Q: What surface of the target does the binder cover?

A: The target is a transposase family protein from Streptomyces, possibly a single domain of it. The binder, a 92-residue minibinder, covers a stretch of strands and neighbouring loops where arginines mingle with aromatic and other uncharged side chains. Every structure here is modelled, and each gain, loss or neutral effect is a computed estimate, not a measurement.

Q: These are the starting sequences.

Target: MEEVVLRLKELLFPSIANMAVLSVDVSIAVVRVDAKCTTAGAACPERGAWSARVHSSYLRFPADVPTAGRRVVLELRVRRFRCGTTLCRRRTFVEQISGLIRRHGQRTERLRSTLAALGLALAGRAGARLATVLGVSVSRSTVLRLVNALPEPK

Binder: GELERRANREIAARVLSSGIDVANDELEEDDLSEEEREAIRRFRRRLRRTRRRIRRGRDISRRRLRRLRRAFDRTGDLPFRDDFEYFLELMQ

Structure prediction before any mutation:
């Protein structure tokens, strides 16, 4: 139902504009969230040229914050657009959904923030153990790396 | 369980399909050396073989997974690392 899916998007990703949740599949081991970007096009990161010419698309599989002990995987369809100018070295570029995932990231930004917060509060080993109990498999070194990548507090 | 294993294999095949798409798109760029192109082509071939085995219901040996990882590592800058690590996790 469209209304249920719209409410799921607002529940799961309230601060991400330009995104739609297409479906949620719940199994014993994992929650899969199918999602896509809803914009008509994207701006080339090199020179800012807008394009609506879709070249191809593919799926990304970032991890998101666990739900009730189940790991959550976002199956995110991302589009590759053909750049509209010959001045760019690359002919295509992949859209970015601001605030959801960084380029090539394995984890949503909110999962990264959650893991960093655990590491900051508990240090790397204990932070990683708690993350594992909650449903996220992560190493001590990854937790420490995420803490070290935090911006300076204001 | 068997239901979890079946679900993981279905997702794994989707991840490999995405990797093939990424490889195809990267090979269209003009700024790759021939060495880089060959590494990406080799990785793409191994992705296709592995996906075919999964679709046929066959097991993927640890040796095959190690060869696939080595082929990926030789690609250098191919934007698939995080999803590839997810694939490896699914195949555990």
């Amino acid at each position: 139902m469209e209304e249920v899916v719209l409410r799921l998007k607002e529940l799961l990703f309230p601060s991400i504009a330009n995104m739609a949740v297409l479906s949620v599949d719940v199994s014993i081991a994992v929650v899969r969230v199918d999602a896509k970007c809803t914009t008509a096009g994207a701006a080339c990161p090199e020179r800012g040229a807008w394009s609506a010419r879709v070249h191809s698309s593919y799926l990304r599989f970032p991890a998101d914050v666990p739900t009730a002990g189940r790991r959550v995987v976002l199956e995110l369809r991302v589009r590759r657009f053909r750049c509209g100018t010959t001045l760019c070295r690359r002919r295509t570029f992949v859209e970015q959904i601001s605030g959801l995932i960084r380029r090539h990231g394995q984890r949503t930004e909110r999962l990264r923030s959650t893991l960093a917060a655990l590491g900051l509060a508990l240090a790397g080993r204990a932070g990683a153990r708690l993350a594992t109990v909650l449903g996220v498999s992560v190493s001590r070194s990854t937790v420490l790396r995420l803490v070290n990548a935090l911006p300076e507090p204001k | 369980g068997e239901l979890e294993r079946r679900a993981n294999r279905e997702i794994a095949a989707r991840v490999l399909s995405s990797g093939i798409d990424v490889a195809n798109d990267e090979l269209e760029e003009d700024d790759l050396s021939e060495e880089e192109r060959e590494a990406i082509r080799r990785f793409r071939r191994r992705l296709r073989r592995t996906r075919r085995r999964i679709r046929r219901g066959r097991d993927i040996s640890r040796r095959r997974l190690r060869r696939l990882r080595r082929a990926f590592d030789r690609t250098g800058d191919l934007p698939f690392r995080d999803d590839f690590e997810y694939f490896l996790e699914l195949m555990q």

How does the binder sit?

A: Its first helix runs from the target's A29 past F61 and Y58 to H55. The following loop meets the target's R90 and R91, while the fourth helix touches target residues R60, F61 and Q106. This design is the initial incumbent, the best so far, on which a variant is built and against which it is judged. All substitutions are in the binder.

Q: What happens with D31F and D82N?

A: The variant comes out level in the prediction, so the incumbent stays. Loop position 31 trades a salt bridge with the target's R90 for packing against R89 and R90. In the fourth helix, position 82 moves its hydrogen bond from the target's Q106 backbone to that of H104, and binder D83 loses its bond to the target's F61 backbone. The gains and losses may cancel.

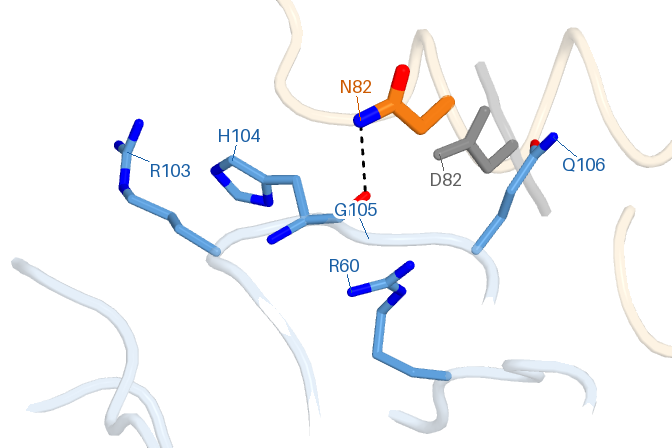
D82N is shown near the target's H104, G105 and Q106, with the old side chain gray, the new one orange and target residues blue. In every panel, a dashed line is a polar contact in that particular model; only those that persist from model to model count as bonds in the text.

Q: And E4K, S18A, E29D and D82E together?

A: They come out behind, with no reliable pose to inspect. In the incumbent, E4 touches the target's A29, S18 hydrogen-bonds to its L59 backbone, E29 bonds to its R91 backbone and T92, and D82 bonds to its Q106 backbone. Removing a hydroxyl and resizing two acids could disrupt those bonds, but no single cause can be picked out.

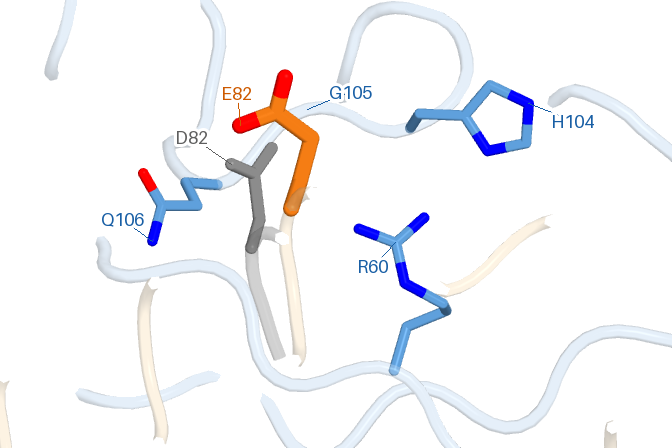
D82E is shown with the target's R60, H104, G105 and Q106.

Q: What about E29D with Y86R?

A: This variant also falls behind, and its placement is uncertain. The shorter acid at 29 may not reach its former partners. Y86, in the fourth helix, rests on the target's F61 and V73, a nonpolar patch that probably suits a ring better than a charged arginine.

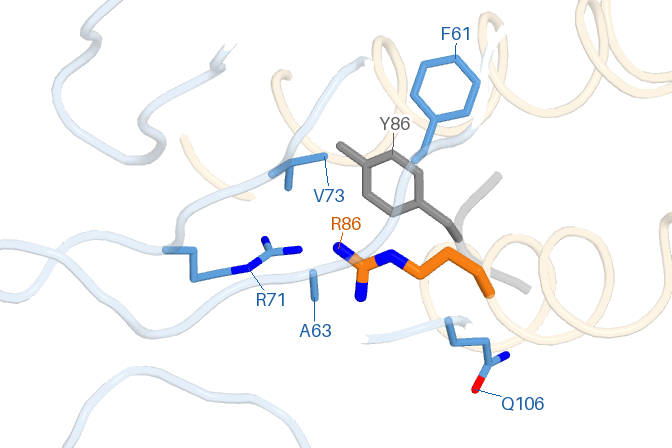
Y86R is shown beside the target's F61, R71 and V73.

Q: How do E26D, E29L, R58E and M91F fare?

A: They come out far ahead in the prediction and form the new incumbent. At 26, in the first helix, the salt bridge switches from the target's R90 to R80, which binder D25 stops pairing with. L29 gives up the glutamate's hydrogen bonds and packs on the target's H55. Binder D25 and D31 gain backbone hydrogen bonds to the target's H55 and R91, respectively. Binder positions 58 and 91 have no lasting target contact before or after. Better seating of the helix end and loop is a plausible explanation, though the credit belongs to the set.

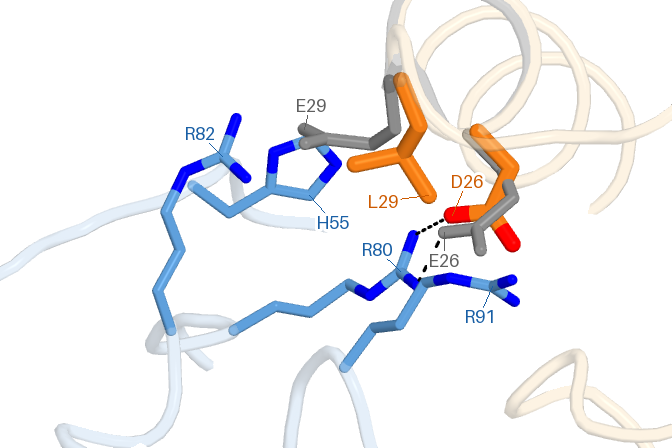
E29L and E26D are shown near the target's H55, R80 and R91, with the old binder laid onto the new pose.

Q: What follows from D26E, L29E, D59R and L78I?

A: The prediction puts them far behind, without a dependable pose. Two substitutions restore the starting glutamates, replacing the aspartate paired with the target's R80 and the leucine on its H55. That suggests these positions matter, although the loop changes at 59 and 78, which had no steady target contact, could contribute.

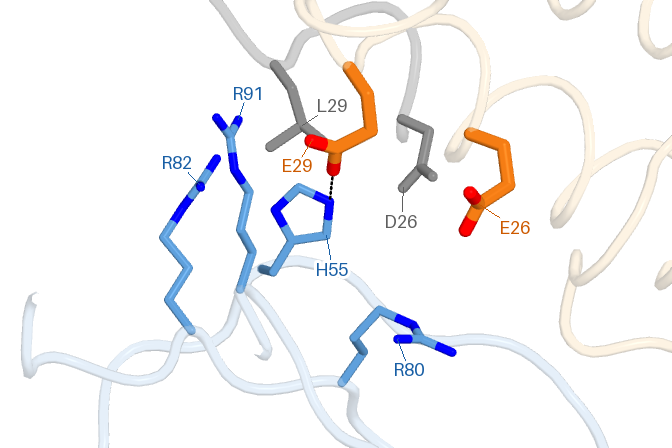
L29E and D26E are shown with the target's H55, R80, R82 and R91.

Q: What do N8G and R14A do?

A: They come out behind. Both lie in the first helix. Glycine loses the hydrogen bond from N8 to the target's R71 and may loosen the helix. Alanine still touches the target's F61 but cannot keep the salt bridge from R14 to the target's E75. Removing a positive charge near the target's R32, which now pairs with binder E10, apparently does not compensate.

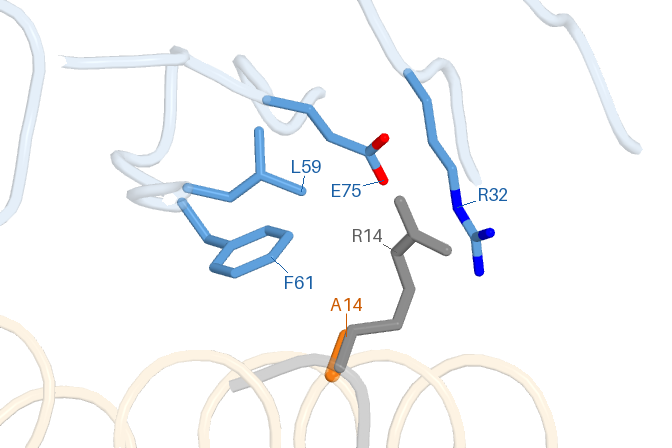
R14A is shown among the target's R32, F61 and E75.

Q: And N8H with R14M?

A: Again the variant lands behind. Histidine makes no steady target contact, and methionine packs on the target's F61 without pairing with E75. Binder Y86 also loses touch with the target's F61. Small and large replacements alike forfeit the same two polar links, suggesting that at least one is valuable.

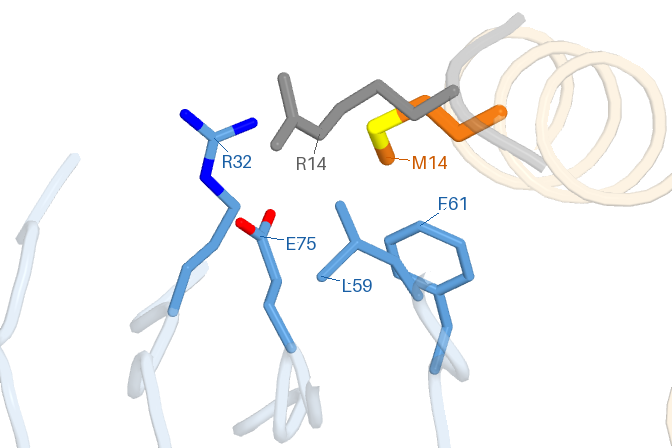
R14M is shown among the target's R32, F61 and E75.

Q: How about D25A and L32V?

A: This pair comes out ahead and is carried forward. A25 keeps the backbone hydrogen bond to the target's H55, which needs no particular side chain, and packs on H55 where the aspartate touched S56. In the loop, V32 settles against the target's R91, which leucine only grazed. Alanine's preference for helices and the closer loop packing may both help.

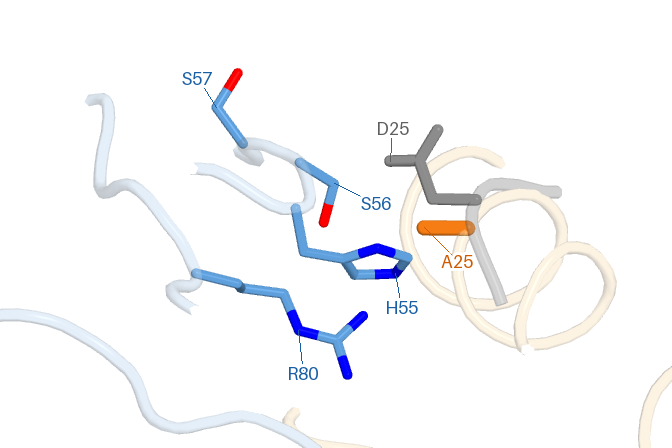
D25A is shown with the target's H55, S56 and R80.

Q: What is the effect of L29R and E36Y?

A: In the prediction they come out behind. R29 still touches the target's H55 but brings a positive charge close to its R80, a likely repulsion. In the second helix, tyrosine loses the salt bridge from E36 to the target's R91. The backbone hydrogen bonds from binder A25 and D31 disappear too.

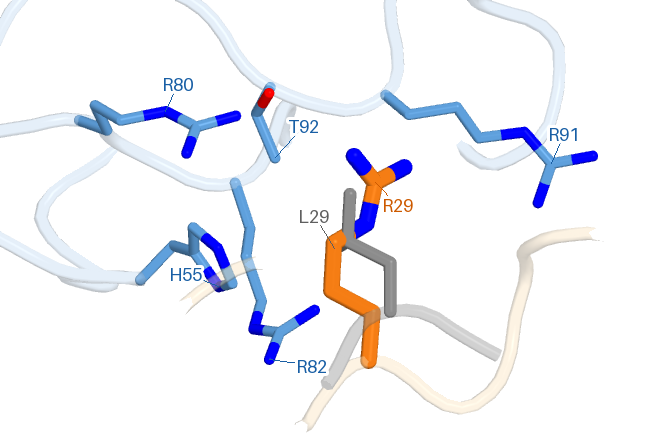
L29R is shown near the target's H55, R80 and R91.

Q: What about D31T and P79L?

A: They come out ahead, giving a new incumbent. T31 exchanges a salt bridge and backbone hydrogen bond with the target's R91 for packing on R90 and R91. Loop residue L79 packs on the target's R80 as proline did, but loses a backbone hydrogen bond to Y58. Meanwhile the target's R90 gains a salt bridge with binder D26 and packing from L29 and V32, as V32 and E36 let go of R91. This regrouping around R90 may outweigh the lost bonds.

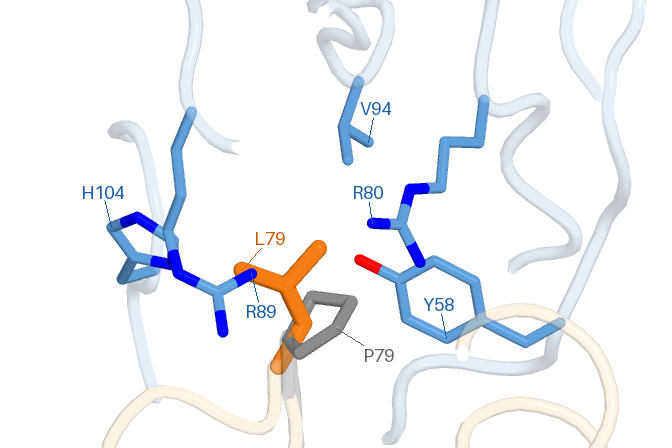
P79L is shown with the target's Y58, R80 and R89.

Q: How do A7I and D26E compare?

A: They end up far behind. In the first helix, I7 packs on the target's V30, which alanine only brushed, but binder I11 loses its own contact there. E26 pairs with the target's R80 alone, whereas aspartate also held R90. The charge is unchanged, so side-chain length may matter at 26, though the bulkier residue at 7 could also be responsible.

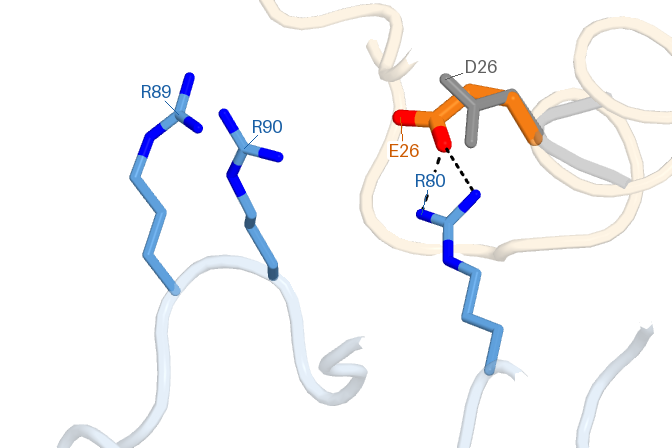
D26E is shown with the target's R80, R89 and R90.

Q: And N8Q with L29N?

A: This variant comes out far behind as well. The longer amide at 8 loses the hydrogen bond to the target's R71. Leucine at 29 packed on the target's H55, R90 and T92, whereas asparagine only skims H55 and R90. Binder A25 also loses its bond to the target's H55. A polar side chain seems a poor substitute for that nonpolar packing.

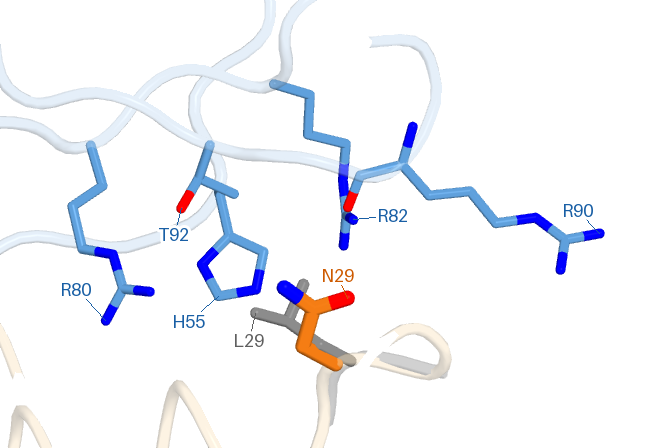
L29N is shown among the target's H55, R90 and T92.

Q: What happens with D26N and D77S?

A: The prediction places them far behind. N26 has only a hydrogen bond to the target's R80 in place of salt bridges to R80 and R90. Serine at loop position 77 loses the salt bridge to the target's R89, and binder L29 and T31 come away from the target's R90. Removing two negative charges probably makes the binder a poorer match for this arginine cluster.

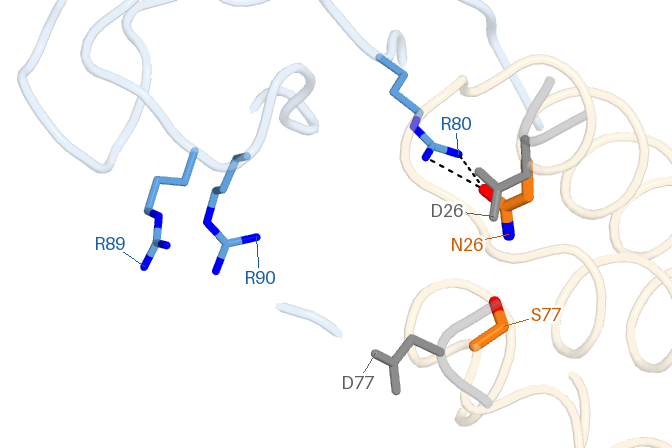
D26N and D77S are shown with the target's R80, R89 and R90.

Q: What do S18L and E85L give?

A: They come out far behind, and the binder shifts. L18 touches the target's L59 but cannot make the serine's hydrogen bond to its backbone. In the fourth helix, L85 packs on the target's H104, where glutamate only brushed Q106. Binder N8 and I11 lose the target's R71 and V30, so the added bulk may be displacing the first helix.

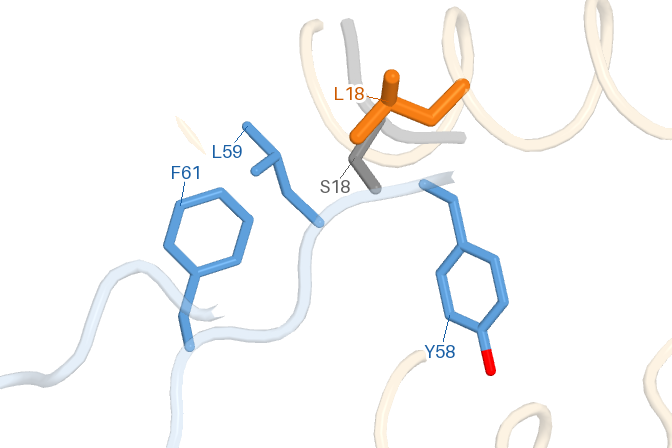
S18L is shown beside the target's Y58, L59 and F61.

Q: How about V15M and T31D?

A: This pair also trails far behind, with a shifted pose. M15 packs on the target's F61 as valine did, but binder S18 loses its packing on the target's L59 and F61. D31 pairs with the target's R82 instead of resting on R90 and R91. Earlier incumbents accommodated aspartate there, so the longer methionine may be part of the problem.

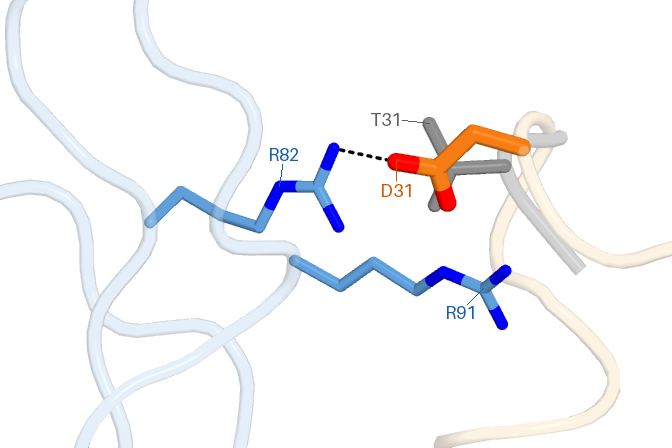
T31D is shown near the target's R82 and R91, with the old binder laid onto the new pose.

Q: And V15I, S18Q, D82N and D83F?

A: They come out far behind in the prediction, in a different pose. Q18 still hydrogen-bonds to the target's L59 backbone, but I15, N82 and F83 have no steady target contact. Gone are the packing of V15 on the target's F61, the contacts of D82 with its H104 and Q106, and the links from D83 to its R60 and F61 backbone. D82N appeared earlier in a level variant, so the other substitutions are likelier causes.

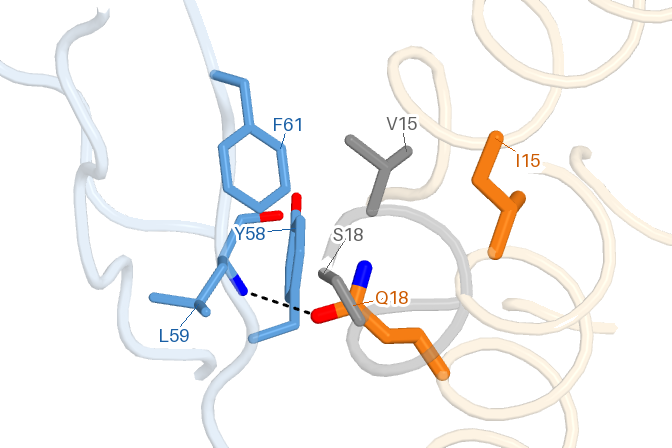
S18Q and V15I are shown with the target's Y58, L59 and F61.

Q: Which design is best overall?

A: The one carrying D25A, E26D, E29L, D31T, L32V, R58E, P79L and M91F. It comes out far ahead of the start, with a confidently predicted interface, although whether it really binds is unknown.

Final binder: GELERRANREIAARVLSSGIDVANADLELDTVSEEEREAIRRFRRRLRRTRRRIRRGEDISRRRLRRLRRAFDRTGDLLFRDDFEYFLELFQ

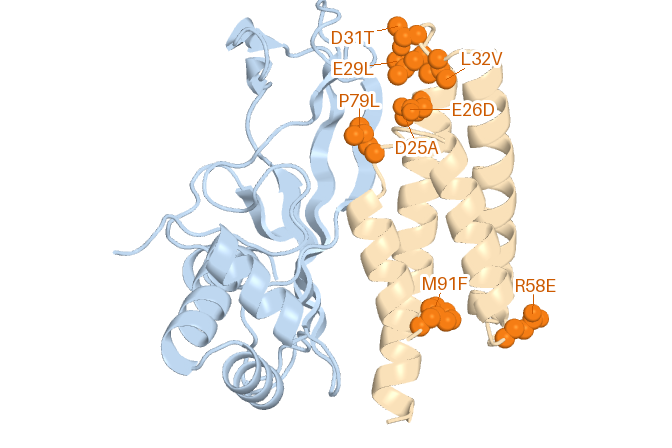
The whole final complex shows the target in pale blue, the binder in pale orange and the side chains that differ from the start as orange spheres.

Q: What does this target want from a binder?

A: Substitutions came in groups, so preferences at single positions are inferences. The predictions favor acids facing the target's arginines: a short aspartate at binder position 26 for R80 and R90, and acids at 36, 77 and 83 for R90, R89 and R60. Between 26 and 36 they favor uncharged packing, with A25 beside the target's H55, L29 on its H55, R90 and T92, and T31 and V32 against its R90.

Along the first helix they favor N8 for the target's R71, R14 for its E75, and compact V15 and S18 by its F61, with the serine bonding to the target's L59 backbone. Binder Y86 adds a ring against that same F61. They disfavor charged or polar residues at 29, lengthening or neutralizing D26, and extra bulk at 15 or 18.